Designing a minibinder for a Shewanella YbaK domain protein

How can a small helical protein grip a surface where leucines, exposed backbone and charged side chains lie close together? It must cover the greasy groups while finding partners for the polar ones it shields from water. That is the problem posed by this site on the YbaK/aminoacyl-tRNA synthetase-associated domain-containing protein from Shewanella.

Target sequence: MAIAITLSEYLLKNNVKYELVKHKHTAASLDSSTSAHIPSSHMSKPVVLVNKSGEHIMAIVSAGNRLSLPRLNDITGQEYSLVSEQKLGELFPDCDRGAIPAMGEAYQMKMLVDDSLLATEHVYIEAGDHDHLIKVPHKQYVNMLDKTPHGDISGKRIGISRSARRYQRDWRL

Starting binder, 67 residues: DIEYLLNKGYTFKEAFDVLREEDPEYAEDTYNAYKKQGYSDDDAFKQAIRMFLGQDVPPEFVDELLQ

The binder initially docks mainly through helices 3 and 4. Each trial edits the baseline, meaning the best design so far. All structures and changes in binding here come from computation, not from measurement.

Trial 1. Binder D29 in helix 3 grazes target P70, and loop residue F61 grazes target W171. What does D29->G/F61->N do?

Prediction: The pair is expected to be harmless, and the baseline stays. The binder shifts, with G29 still near target P70 and N61 finding no lasting partner. Neither old side chain seems to contribute much.

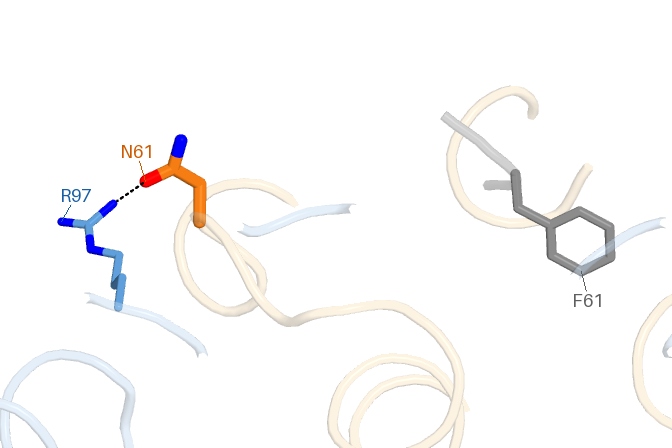
F61->N near target R97, with the old side chain overlaid in gray, the new one in orange and the target in blue. Only one of the repeated predictions is pictured each time, with dashes for its possible hydrogen bonds; the text counts only contacts that most of the models share.

Trial 2. Binder Y34 in helix 3 rests against target L69 and S81, while E64 in helix 5 has no regular partner. How does Y34->W/E64->H fare?

Prediction: Computed affinity falls sharply, and the edits are dropped. W34 keeps those contacts and adds target L82, H64 stays free, and the binder moves. The larger ring may pry the surfaces out of register.

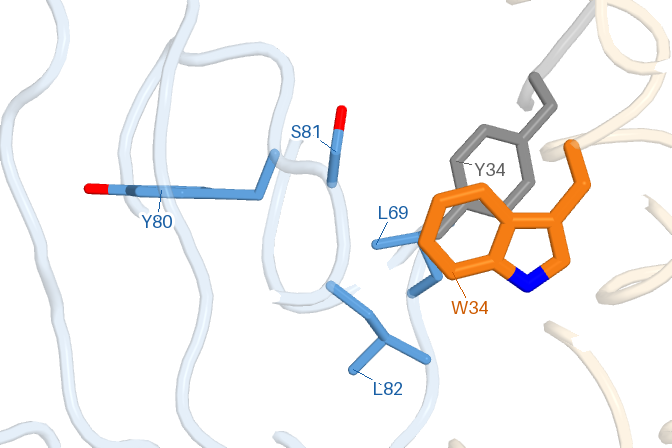
Y34->W among target L69, Y80, S81 and L82.

Trial 3. Binder D1, at the chain's start, brushes target E85 and R97; E25 in helix 3 is unengaged. What follows from D1->P/E25->D?

Prediction: Expected affinity is about level, so the baseline stands. In an altered pose, P1 lies against target Y167 and W171 and D25 remains free. The new aromatic contacts apparently bring no net gain.

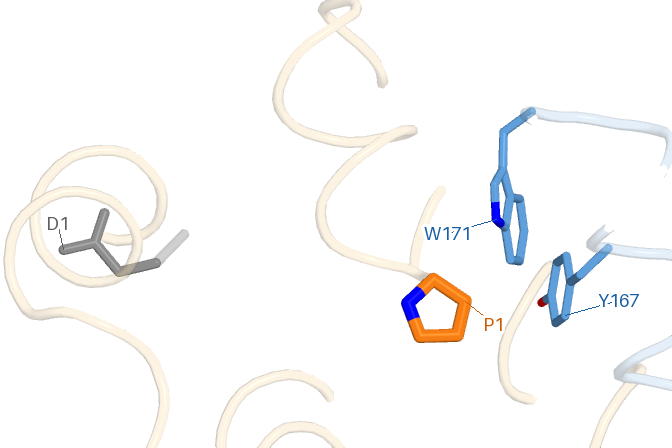
D1->P with target Y167 and W171.

Trial 4. Binder Q37 in helix 3 leans on target E79 and hydrogen-bonds to the backbone of target Y80. R50 in helix 4 does likewise with target L82 and the V83 backbone. What happens with Q37->K/R50->K?

Prediction: The pair is computed to be highly unfavorable and is discarded. No reliable pose emerges, so the new contacts are unknown. Lysine may fail to reproduce the backbone bonding, but either edit could be responsible.

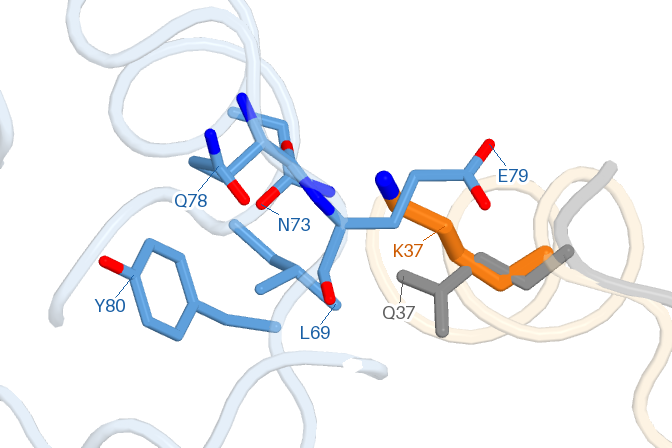
Q37->K laid onto the earlier pose, near target L69, N73, E79 and Y80.

Trial 5. Binder D1 lightly meets target E85 and R97, as loop residue F61 does target W171. What is the effect of D1->S/F61->G?

Prediction: The edits are expected to enhance affinity, and both enter the baseline. S1 has no stable contact, while the binder resettles and the G61 backbone hydrogen-bonds to target E85. Since asparagine here brought no gain in trial 1, glycine's flexibility may matter more than losing the ring, though S1 could contribute.

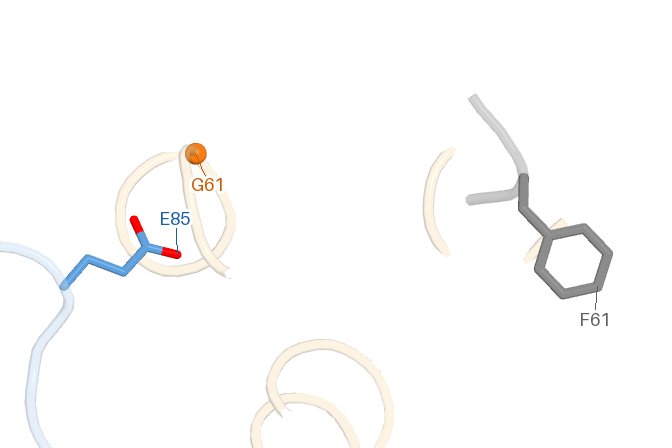
F61->G beside target E85.

Trial 6. Binder E22 in helix 2 skims target I158, G159, R162 and S163; loop residue P59 skims target E85 and G98. What does E22->D/P59->I bring?

Prediction: The computed effect is negative, and neither edit is kept. D22 sits against target G159, I160 and S163, hydrogen-bonding to the serine, while I59 is unengaged. Binder Q37 loses a backbone hydrogen bond to target K52, but the contacts offer no clear explanation.

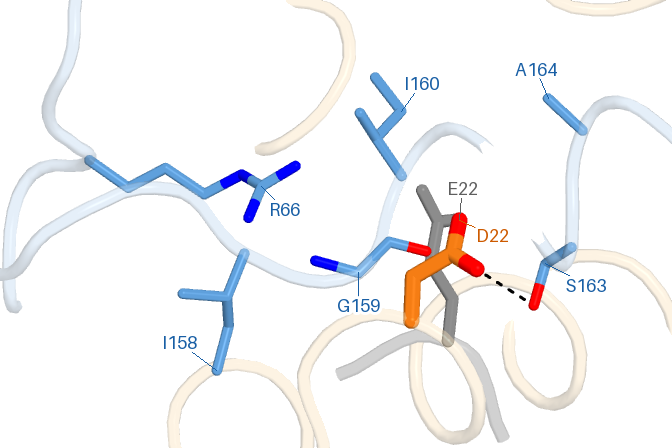
E22->D near target I158, G159, I160 and S163.

Trial 7. Binder G61 and, in helix 5, D63 both hydrogen-bond to target E85, although D63 shares its charge. How does G61->F/D63->E compare?

Prediction: Modelled affinity falls, so G61 and D63 stay. The binder moves, F61 meets target Y167, and E63 forms a salt bridge with target R97. These contacts probably fail to repay the lost bonds to target E85.

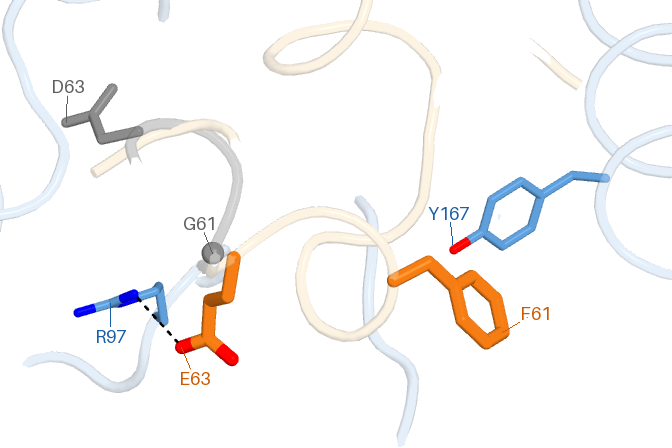
G61->F/D63->E with target R97 and Y167.

Trial 8. In helix 4, binder G54 just reaches target L82, and D56 forms salt bridges with target K45, R66 and R157. What comes of G54->L/D56->P?

Prediction: The pair is expected to be harmful and is set aside. With the binder repositioned, L54 contacts target L82 and P56 contacts target A63. The missing salt bridges are a likely cost, and proline may also strain the helix.

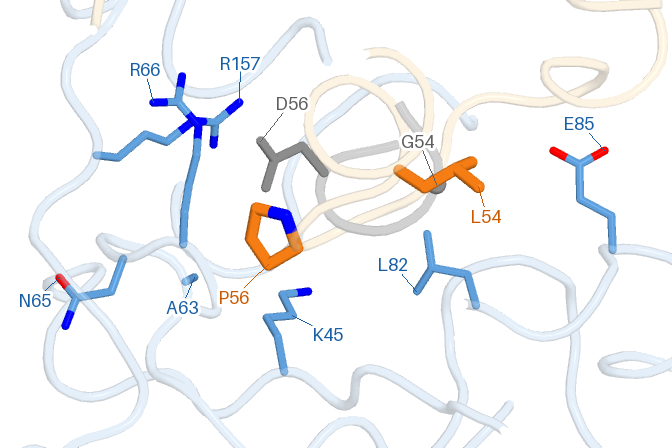
G54->L/D56->P with target K45, A63, R66, L82 and R157.

Trial 9. Binder E22 skirts the target's I158 region, and P59 skirts target E85 and G98. What about E22->I/P59->T?

Prediction: The computed effect is neutral, leaving the baseline unchanged. I22 only brushes target I158 and S163, and T59 target E85, suggesting that both positions are peripheral.

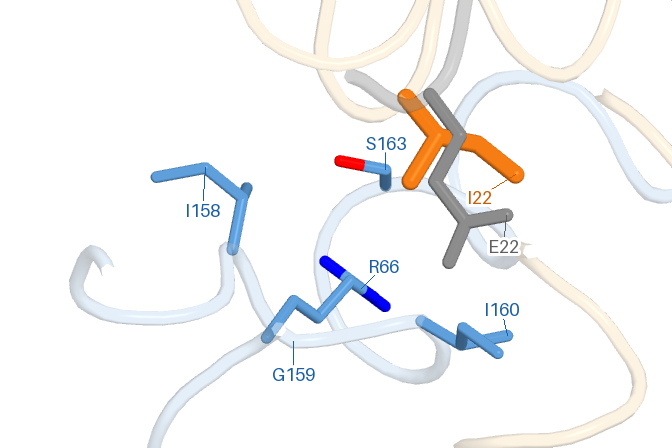
E22->I near target R66, I158, I160 and S163.

Trial 10. Binder P24 in helix 3 has no lasting contact, and P59 only faint ones with target E85 and G98. What does P24->E/P59->Y do?

Prediction: Expected affinity hardly moves, and the baseline holds. The binder settles differently, with E24 free and Y59 grazing target R97. Neither proline appears essential.

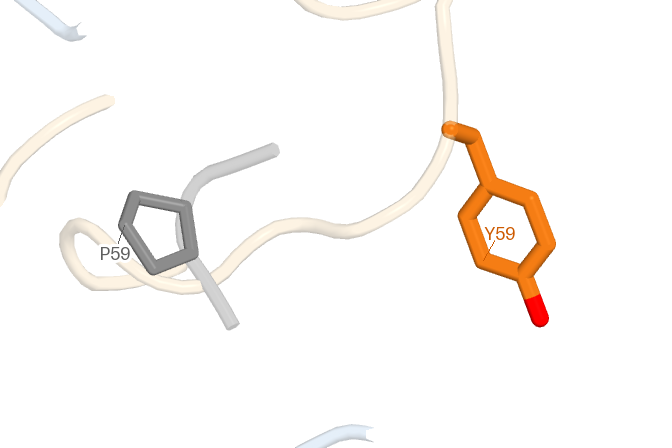
P59->Y, with no target residue close enough to draw.

Trial 11. Binder loop residue Y39 brushes target S81, while D56 pairs with target K45, R66 and R157. How does Y39->Q/D56->Q fare?

Prediction: It is expected to reduce affinity and is not adopted. In a changed pose, Q39 still brushes target S81, but Q56 has no steady partner. Neutral glutamine cannot form salt bridges, which suggests that the charge matters.

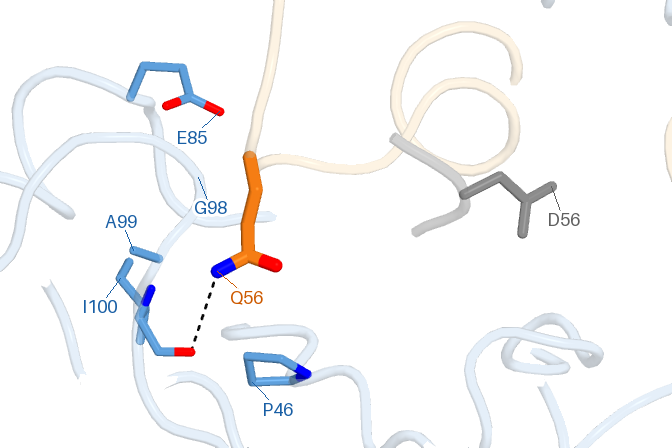
D56->Q near target P46, E85, G98, A99 and I100.

Trial 12. Binder R50 lies on target L82 and hydrogen-bonds to the target backbone at L82 and V83. Loop residue E60 grazes target E85 and R97. What follows from R50->H/E60->W?

Prediction: The pair is computed to be harmless, without displacing the baseline. H50 keeps the packing but loses the bonds, and W60 rests on target R97. As the binder shifts, its Q55 and D63 gain hydrogen bonds that may compensate. This tolerance casts some suspicion on Q37->K in trial 4.

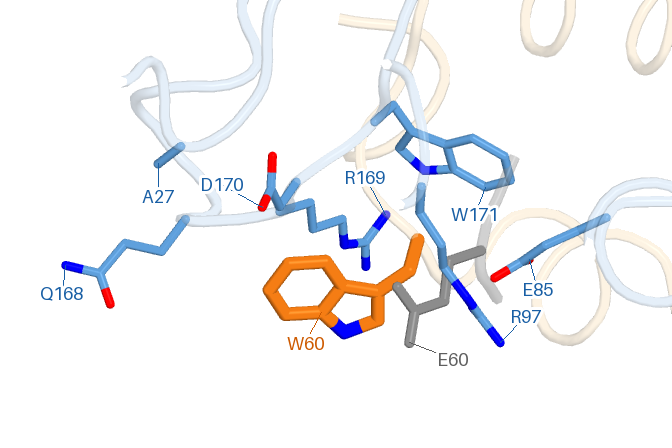
E60->W near target E85, R97 and W171.

Trial 13. Binder Y34 sits against target L69 and S81, and loop residue V57 has no regular contact. What is the effect of Y34->F/V57->G?

Prediction: Computed affinity rises, and both edits join the baseline. F34 keeps the same partners, G57 grazes target G98, and binder M51 gains contact with target L49. A ring without the hydroxyl may suit this greasy spot while avoiding tryptophan's bulk, or glycine may relax the loop; the trial cannot separate them.

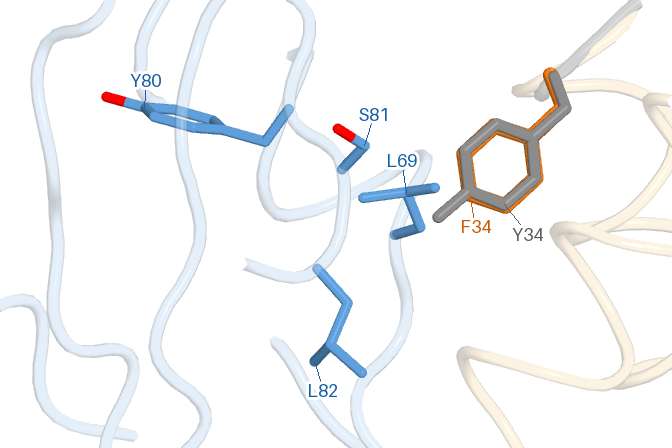
Y34->F among target L69, Y80, S81 and L82.

Trial 14. Binder E21 in helix 2 is unengaged, and Q47 in helix 4 just reaches target S81. What happens with E21->A/Q47->I?

Prediction: The computed effect is strongly negative, so both are rejected. A21 stays free and I47 skims target L82. The binder moves, costing R50 its bond to the target L82 backbone, M51 its contact with target L49, and Q55 its bond to target K45. The damage seems indirect, as the edited residues' own contacts do not explain it.

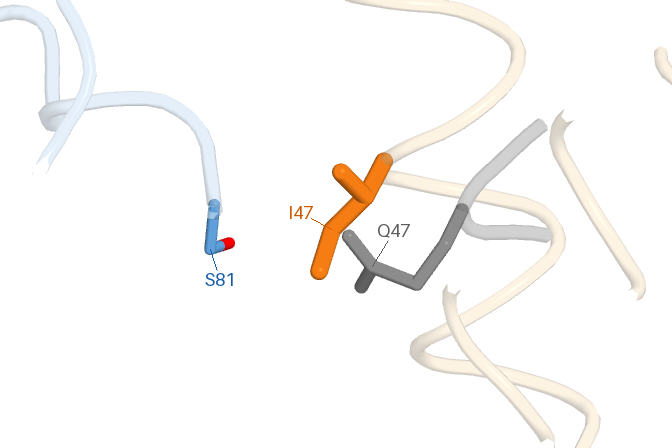
Q47->I beside target S81.

Trial 15. Binder E22 now brushes target I158, I160 and R162, while Y31 in helix 3 lacks a target partner. What does E22->I/Y31->F bring?

Prediction: Modelled affinity stays much the same, and the baseline is retained. I22 nestles against target G159, I160 and W171, but the repositioned binder loses its D23 salt bridge to target R66, among other exchanges. Gains and losses plausibly cancel.

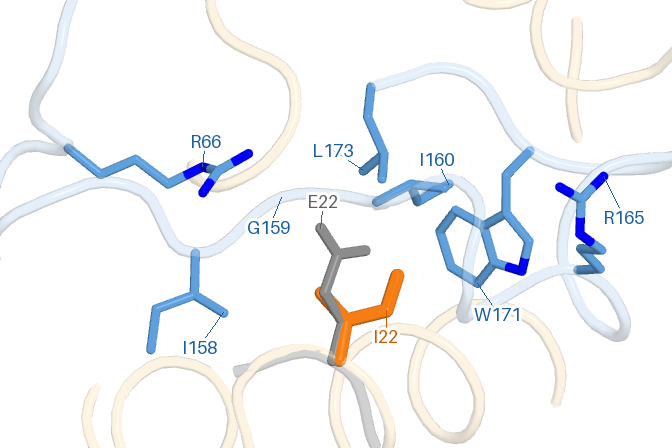
E22->I near target R66, G159, I160 and W171.

Trial 16. Binder Y4 in helix 1 makes no sustained contact, and D56 bridges to target K45 and R157. How does Y4->F/D56->S compare?

Prediction: The pair is computed to be unfavorable and is dropped. Neither new residue holds the target. Proline, glutamine and serine at binder position 56 all accompany losses, pointing to the carboxylate, although each comes with another edit.

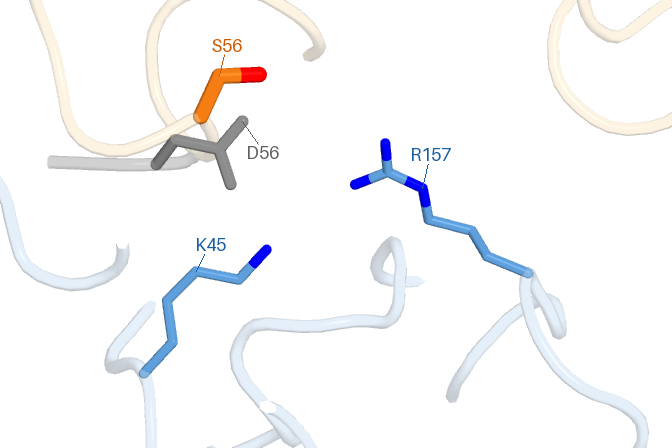
D56->S with target K45 and R157.

Trial 17. Binder loop residues Y39 and P59 lightly touch target S81 and E85, respectively. What comes of Y39->L/P59->A?

Prediction: The edits are expected to be harmless but are not carried forward. L39 has no stable contact and A59 merely grazes target A27 and R97, consistent with minor roles.

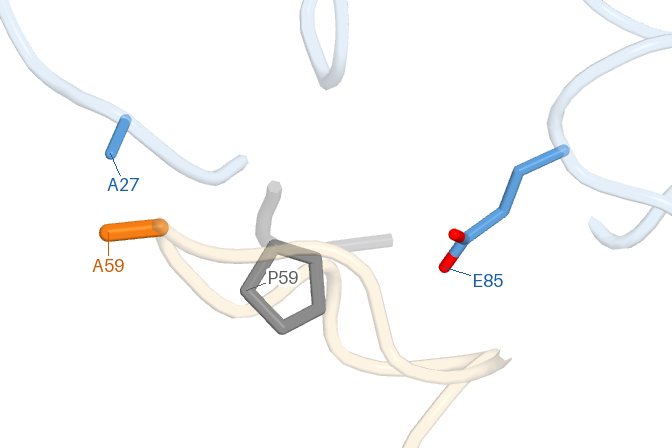
P59->A near target A27 and E85.

The best design is that of trial 13, carrying D1->S/Y34->F/V57->G/F61->G. Its interface is modelled with confidence, and its predicted affinity is far above the starting binder's.

Final binder: SIEYLLNKGYTFKEAFDVLREEDPEYAEDTYNAFKKQGYSDDDAFKQAIRMFLGQDGPPEGVDELLQ

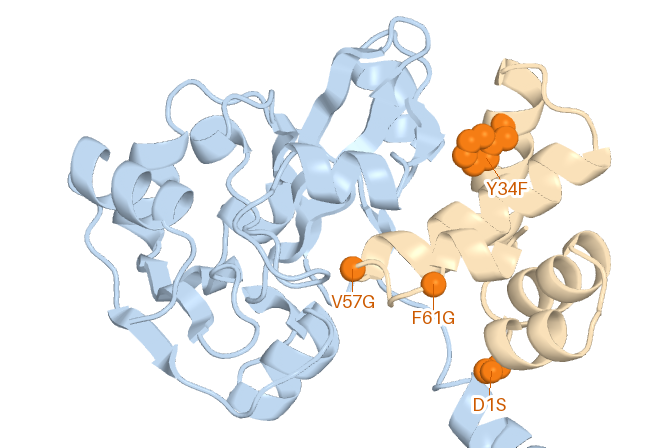
The final complex, with the target pale blue, the binder pale orange and side chains that differ from the start as orange spheres.

What does this target want? The predictions favor a hydrophobic center, with binder A33, F34 and M51 covering target L69 and M51 also reaching target L49 and L82. At position 34 they lean toward phenylalanine. The binder's aromatic Y26 and F52 lie against target R66.

Around that center they favor matched polar groups: an acid at binder 56 for target K45 and R157, and probably glutamine at 37 for the target Y80 backbone. Binder R50 also bonds to target backbone, though histidine is tolerated alongside W60. Binder D23 pairs with target R66, and Q55 bonds to target K45 and the L67 backbone, but neither is tested by an edit. Glycines at binder 57 and 61 accompany the predicted gains, and the backbone of binder V62 and D63 holds target E85.

The predictions argue against removing the charge at binder 56 and, less certainly because the edits come paired, against tryptophan at 34, Q37->K/R50->K, E21->A/Q47->I, E22->D/P59->I and G61->F/D63->E. Extra packing at the rim, from binder positions 1, 22 or 60, brings no predicted benefit.